User: How does this starting nanobody sit on its target, a NifB/NifX family molybdenum-iron cluster-binding protein from Butyrivibrio?

Target: MAEAVKAAIAFDNFDKPFVRFGKMDHVRVYEIEPDEIIEKELLDIPDASLFKTTEGNGCPGKNEPFLNEVAALLTGCKFLIVGETGGQPGRVLLRYGINVLEQQGEVAEVLGRLQAYLEKSK

Nanobody: QVQLQESGGGLVQPGGSLRLSCAASGFILSIVLMRWYRQAPGEEREFVAFIEVSNGSTNYADSVKGRFTISRDNGKNTLYLQMNSLKPEDTAVYFCVALLRDLRLSWGQGTQVTVSS

The two are predicted to dock like this:
Amino acid sequence: MAEAVKAAIAFDNFDKPFVRFGKMDHVRVYEIEPDEIIEKELLDIPDASLFKTTEGNGCPGKNEPFLNEVAALLTGCKFLIVGETGGQPGRVLLRYGINVLEQQGEVAEVLGRLQAYLEKSK
Amino acid sequence: QVQLQESGGGLVQPGGSLRLSCAASGFILSIVLMRWYRQAPGEEREFVAFIEVSNGSTNYADSVKGRFTISRDNGKNTLYLQMNSLKPEDTAVYFCVALLRDLRLSWGQGTQVTVSS
Repeated sequence: MAEAVKAAIAFDNFDKPFVRFGKMDHVRVYEIEPDEIIEKELLDIPDASLFKTTEGNGCPGKNEPFLNEVAALLTGCKFLIVGETGGQPGRVLLRYGINVLEQQGEVAEVLGRLQAYLEKSK
Repeated sequence: QVQLQESGGGLVQPGGSLRLSCAASGFILSIVLMRWYRQAPGEEREFVAFIEVSNGSTNYADSVKGRFTISRDNGKNTLYLQMNSLKPEDTAVYFCVALLRDLRLSWGQGTQVTVSS
């Protein structure tokens, strides 16, 4: 049997999906199987300002200690889906086996596309 | 609640064609994506094709690409699968599936396609 694939979607503090990486307030994690998609959990993202960095502009996407914390929080997820990201989040999270994807649209449309892609890639 | 009803299955010779239909009724405005799956005896259910409702984008399993075409009639809320150049390995029960905005899946009962000489 194929294992379920977990995908996290980034939301802002108004619960709007597919926000920029640096604006994410929480993620919702979905398990994706061939014949169902189930929301499994909501994980709050800590404020990046709690993580010290020498990067000069305070951008969460350039704060590597913060990025490592996000990756740890998303243990077991194969995907993190945001509306937009800089390059560093993708590189850091990939070291933890997490693929950062840029998507837009409704949650069901995006998860449905991902579900079909996973089926096609088998 | 959405109900799906497939039709158009049957017996066909290798190289032949069939067109499957799937009529959707009920709360159809909640449908965001429609798909065809198939299941042969003793095998796991397998993805065939999908179409997105909002923009008409399509995608196909590699095994059917170039031979099968998924389409919709927006006015009738009917999903189609045109199957050309059929092979014995296309023999299966074909299911129509709708993904709803609340992430529920609605399934049809299936229609049998048999490709045999």

Expert: Its CDRs and framework lie along the target's helix from Ala108 to Lys120, with CDR3 also reaching target Tyr30, Asp35, Ile37 and Glu106. Numbering is sequential along each chain, not by an antibody scheme. All structures and binding changes here are computed, and none is confirmed by measurement.

User: Consider Leu29Ser/Leu105Phe in the binder. Leu29 in CDR1 has no lasting contact, and Leu105 in CDR3 rests on target Asp35. Does this raise, lower or preserve binding?

Expert: It is predicted to raise it, and this mutant becomes the baseline. Ser29 stays clear, while Phe105 spreads over target Asp35, Glu36, Ile37 and Gln115. Binder Arg35 gains a hydrogen bond to the backbone of target Gly112. Broader packing may help, though neither mutation is isolated.

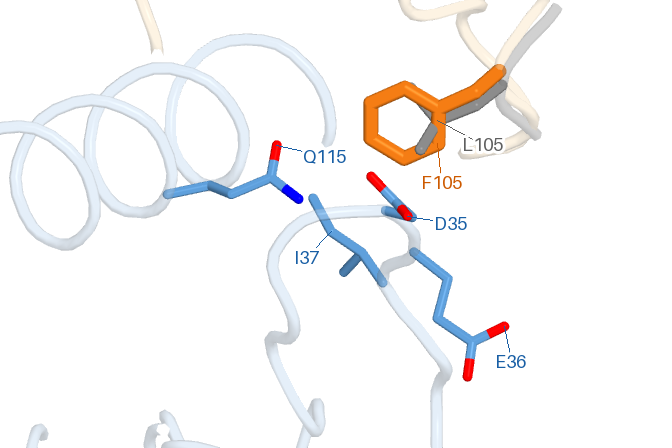
Leu105Phe beside target Asp35, Glu36, Ile37 and Gln115, with the old side chain gray, the new one orange and target residues blue. These views use one predicted model apiece and draw its polar contacts as dashes; the discussion ignores those that don't recur across predictions.

User: Tell me if Leu99Tyr/Leu100Tyr compromises binding. Both CDR3 leucines graze target Ala108, and Leu99 also brushes Ile37 and Gly112.

Expert: Yes, predicted binding is compromised. Tyr99 packs more closely and hydrogen-bonds to the target helix backbone, while Tyr100 remains peripheral. But binder Arg35 and Ser54 lose their bonds to target Gly112 and Glu109, so the rings may displace neighboring contacts.

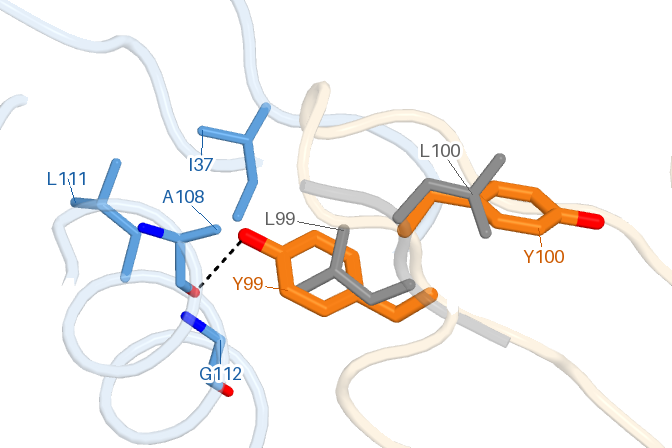
Leu99Tyr/Leu100Tyr with target Ile37, Ala108, Leu111 and Gly112.

User: Could Val32Met/Glu52Asp weaken the interaction? Val32 in CDR1 sits against target Ala108. Glu52 in CDR2 forms a salt bridge with target Arg113, near the like-charged Glu109.

Expert: Yes, it likely weakens it greatly. No reliable binding arrangement emerges, so contacts cannot explain the loss or assign it to either mutation.

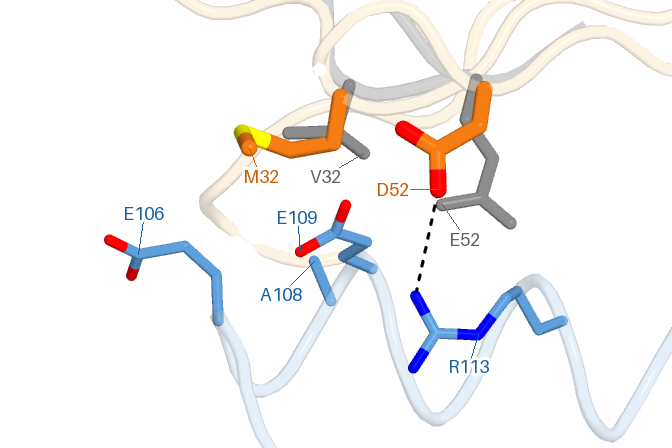
Val32Met/Glu52Asp with target Glu106, Ala108, Glu109 and Arg113.

User: Say whether Arg35Tyr/Phe105Leu hurts or helps. Arg35 in CDR1 hydrogen-bonds to target Gly112 and Gln115, and Phe105 covers target Asp35 to Ile37 and Gln115.

Expert: Neither, by prediction, so the baseline stays. Tyr35 keeps the Gln115 bond, and Leu105 touches only target Asp35. New packing elsewhere, including binder Leu99 on target Ile37, may compensate.

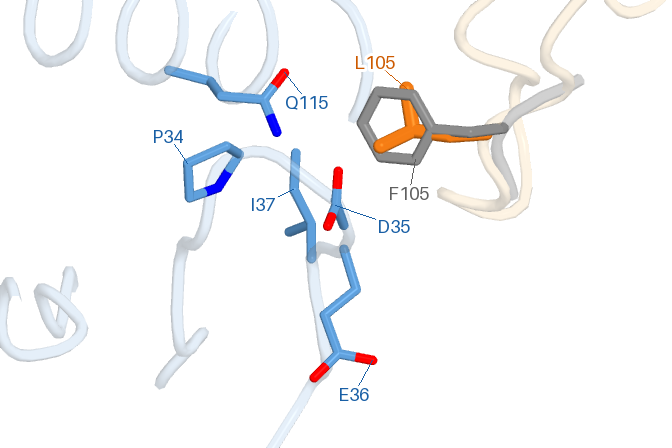
Phe105Leu with target Asp35, Glu36, Ile37 and Gln115.

User: Asn59 in CDR2 hydrogen-bonds to target Lys120, and Leu103 in CDR3 nestles among target Tyr30, Ile37, Ala108 and Leu111. If Asn59Phe/Leu103Gln were the only difference from the baseline, would binding remain the same?

Expert: No, it is expected to decrease sharply. Phe59 finds no steady partner, and Gln103 retains only target Ala108. A polar amide probably suits that hydrophobic patch poorly, although the lost hydrogen bond could contribute.

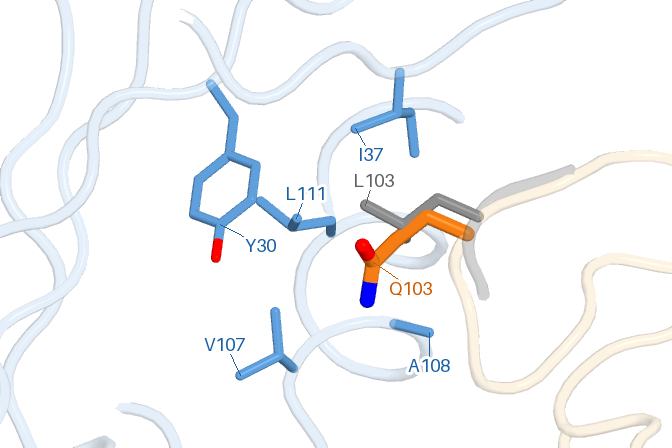
Leu103Gln with target Tyr30, Ile37, Ala108 and Leu111.

User: Consider Arg35Asn/Asn59His, which replaces the residues bonding to target Gly112, Gln115 and Lys120. Does it raise, lower or preserve binding?

Expert: It roughly preserves computed binding, and the baseline stands. Neither new residue holds a contact, but binder Asp62 forms a salt bridge with target Lys120 and binder Phe47 meets target Ala116. The original hydrogen bonds seem replaceable.

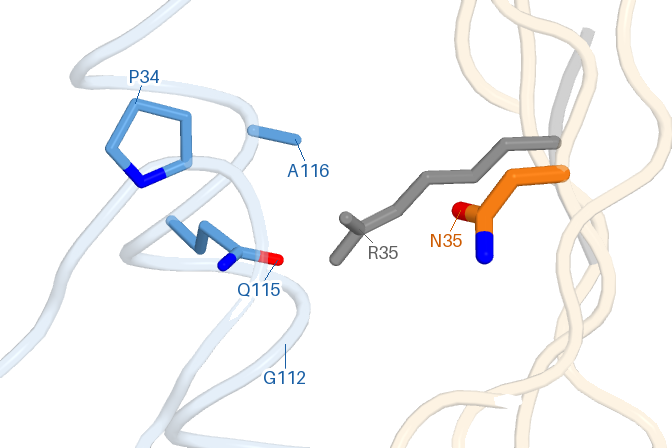
Arg35Asn with target Pro34, Gly112, Gln115 and Ala116.

User: Tell me if Val53Ala/Phe105Thr compromises binding. Val53 in CDR2 makes no stable contact, while Phe105 lies across target Asp35 to Ile37.

Expert: No, predicted binding is about intact, with no change of baseline. Ala53 remains uninvolved, and Thr105 only skims target Asp35 and Glu36. Binder Leu99 again settles onto target Ile37, perhaps standing in for the ring.

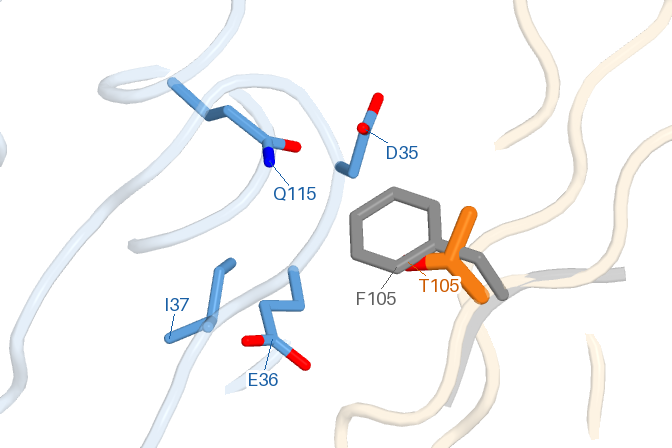
Phe105Thr with target Asp35, Glu36, Ile37 and Gln115.

User: Could Arg101Asn/Phe105Lys weaken the interaction? Arg101 in CDR3 forms a salt bridge with target Glu106, and Phe105 leans on target Asp35 and its neighbors.

Expert: Yes, it likely weakens it severely, and the mutant cannot be placed with confidence. Asparagine cannot supply the salt bridge, a plausible cost, but lysine's share is unknown.

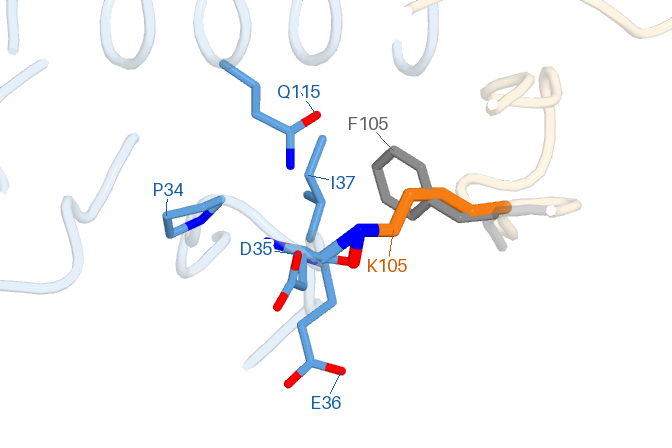
Phe105Lys with target Asp35, Glu36, Ile37 and Gln115.

User: Say whether Val32Glu/Arg35Leu hurts or helps. Val32 touches target Ala108, and Arg35 bonds to target Gly112 and Gln115.

Expert: It hurts predicted binding badly, leaving no dependable pose. Since other mutants tolerate losing Arg35, I suspect the new acid near target Glu106 and Glu109, without being able to exclude the leucine.

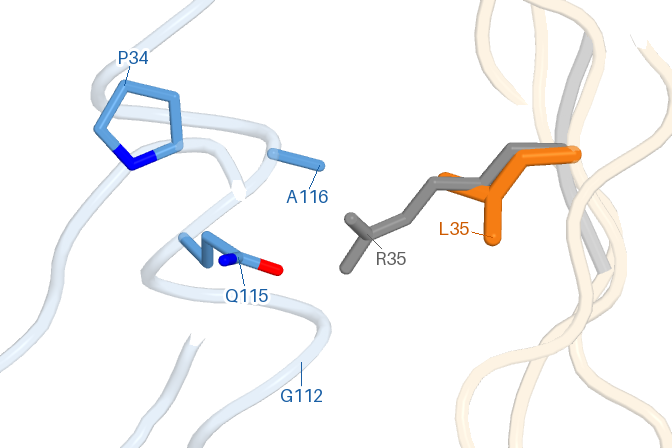
Arg35Leu, laid onto the baseline's pose, with target Pro34, Gly112, Gln115 and Ala116.

User: Asn55 in CDR2 has no regular partner, while Arg101 pairs with target Glu106. If Asn55Phe/Arg101Tyr were the only difference, would binding remain the same?

Expert: No, modelled binding would fall steeply. Phe55 makes no lasting contact, and Tyr101 rests on target Glu106 without a salt bridge. Both mutants lacking Arg101 fare poorly, suggesting its charge matters, though each carries a second mutation.

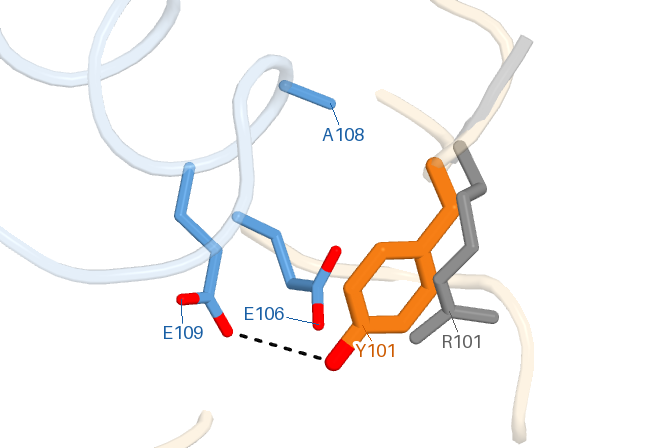
Arg101Tyr with target Glu106, Ala108 and Glu109.

User: Consider Glu52Tyr/Phe105Asn. Glu52 pairs with target Arg113, and Phe105 covers target Asp35 to Ile37. Does it raise, lower or preserve binding?

Expert: It lowers predicted binding considerably, and the pose is too uncertain to interpret. A small polar residue is tolerated at 105 in another mutant, which tentatively points to Tyr52.

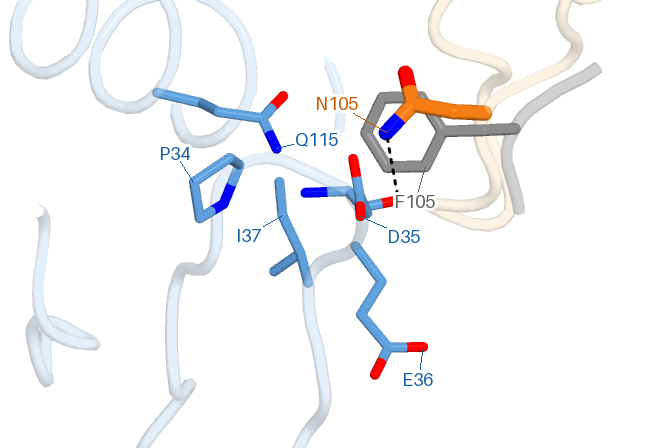
Phe105Asn with target Asp35, Glu36, Ile37 and Gln115.

User: Tell me if Leu33Ala/Phe105Trp compromises binding. Leu33 in CDR1 lies over target Gly112, and Phe105 touches target Asp35 to Ile37 and Gln115.

Expert: Yes, computed binding is compromised. Ala33 loses contact, while Trp105 bonds to the backbone of target Asp35 but leaves Ile37. Binder Arg35 and Asn59 each lose a hydrogen bond. Alanine may be too short to cover a glycine, or tryptophan may shift the fit.

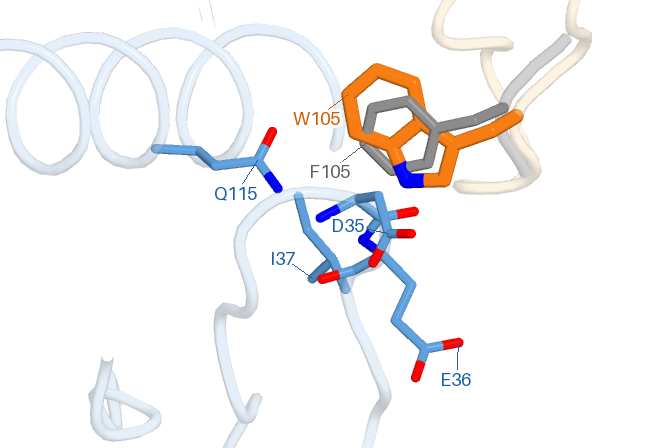
Phe105Trp with target Asp35, Glu36, Ile37 and Gln115.

User: Could Phe50Tyr/Glu52Leu weaken the interaction? Phe50 in CDR2 rests on target Ala116, and Glu52 pairs with target Arg113 beside Glu109.

Expert: Unlikely; it should strengthen it, by prediction, and this mutant becomes the baseline. Tyr50 contacts target Arg113 as well as Ala116, and Leu52 packs against target Glu109 and Arg113. Added packing and relief of acid-to-acid repulsion may together outweigh the lost salt bridge.

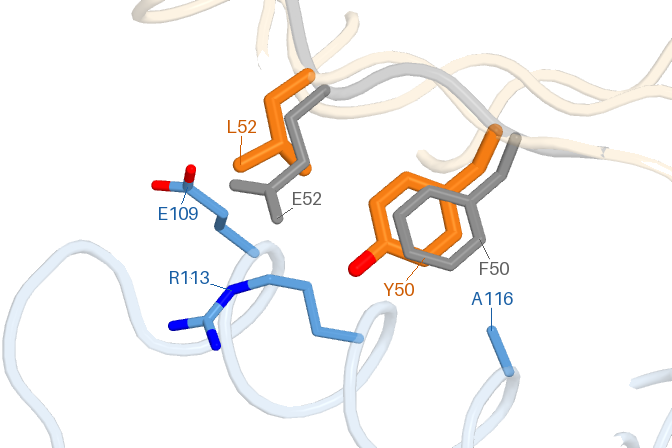
Phe50Tyr/Glu52Leu with target Glu109, Arg113 and Ala116.

User: Say whether Val32Arg/Leu103Tyr hurts or helps. Val32 meets target Ala108, and Leu103 fills the patch formed by target Tyr30, Ile37, Ala108 and Leu111.

Expert: It is predicted to hurt greatly, with no trustworthy pose. Both replacements are larger and could crowd the area around target Ala108, but there are no contacts to confirm that.

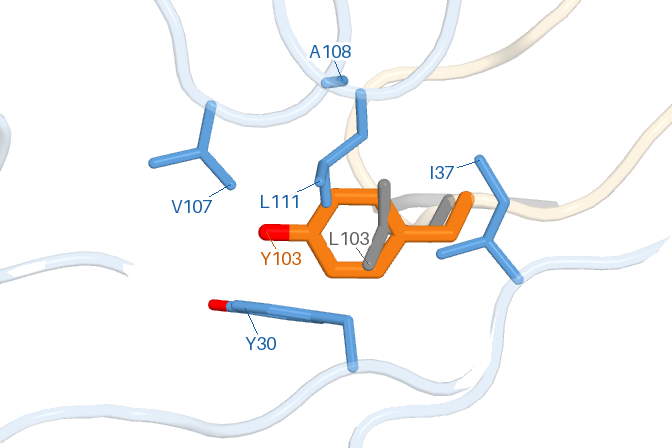
Leu103Tyr with target Tyr30, Ile37, Ala108 and Leu111.

User: Leu52 lies against target Glu109 and Arg113. If Leu52Tyr were the only difference from the baseline, would binding remain the same?

Expert: No, it is expected to drop substantially. Tyr52 keeps target Arg113 but leaves Glu109, and binder Phe47 comes off target Ala116. This lone mutation suggests that the rigid ring fits poorly here, consistent with the earlier Tyr52 mutant.

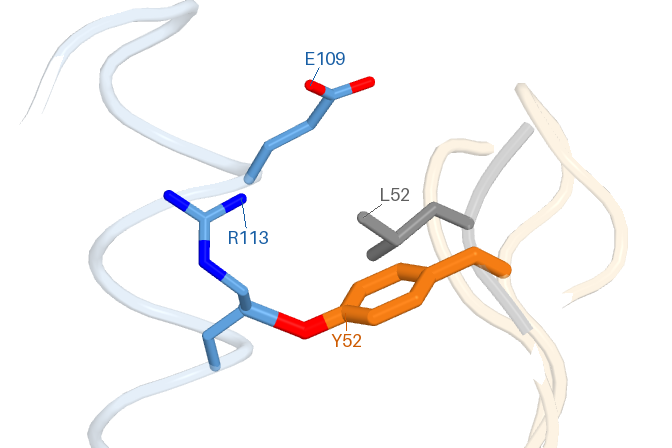
Leu52Tyr with target Glu109 and Arg113.

User: Consider Leu33Met, where the leucine covers target Gly112. Does it raise, lower or preserve binding?

Expert: It raises predicted binding, giving a new baseline. Met33 keeps target Gly112 and also reaches Arg113. Its longer, flexible chain probably follows the helix surface better, which also fits alanine's loss of contact.

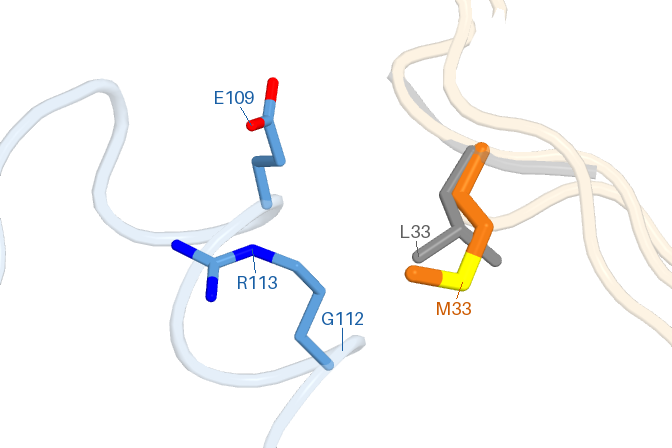
Leu33Met with target Glu109, Gly112 and Arg113.

User: Tell me if Leu99Arg compromises binding. Leu99 now only brushes target Ala108 and Gly112.

Expert: Yes, predicted binding is heavily compromised. Arg99 packs against target Ile37 and bonds to Gln115, and binder Arg35 and Tyr37 engage target Glu119. However, binder Phe105 loses target Glu36 and Ile37. Like tyrosine here, a larger residue seems to gain contacts by disturbing its neighbors.

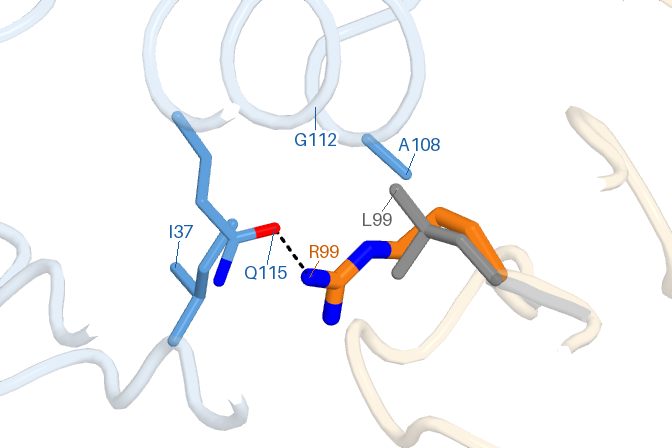
Leu99Arg with target Ile37, Ala108, Gly112 and Gln115.

User: Which design is best overall?

Expert: The one carrying Leu29Ser/Leu33Met/Phe50Tyr/Glu52Leu/Leu105Phe. It is predicted to bind far better than the start, with a confidently modelled interface.

Final sequence: QVQLQESGGGLVQPGGSLRLSCAASGFISSIVMMRWYRQAPGEEREFVAYILVSNGSTNYADSVKGRFTISRDNGKNTLYLQMNSLKPEDTAVYFCVALLRDLRFSWGQGTQVTVSS

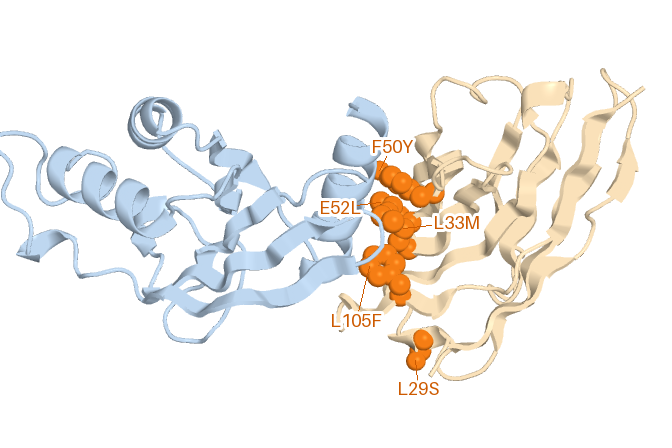
The final complex, with the target pale blue, the binder pale orange and side chains that differ from the start as orange spheres.

User: What does this target want from a binder?

Expert: The predictions favor close, mostly nonpolar packing along its helix. That means methionine at binder position 33 over target Gly112 and Arg113, and Tyr50 with Leu52 against target Glu109, Arg113 and Ala116. They also favor keeping Val32 on target Ala108, Leu103 in the hydrophobic patch and a positive Arg101 facing target Glu106, although those three are only changed in double mutants.

Binder positions 35, 59 and 105 look more forgiving: phenylalanine at 105 packs broadly, but mutants with leucine or threonine fare similarly. The predictions argue against tyrosine at 52 and bulky residues at 99 and, less certainly, against longer or charged side chains at 32 and polar ones at 103. Extra hydrogen bonds are not favored when they come at the expense of the surrounding fit.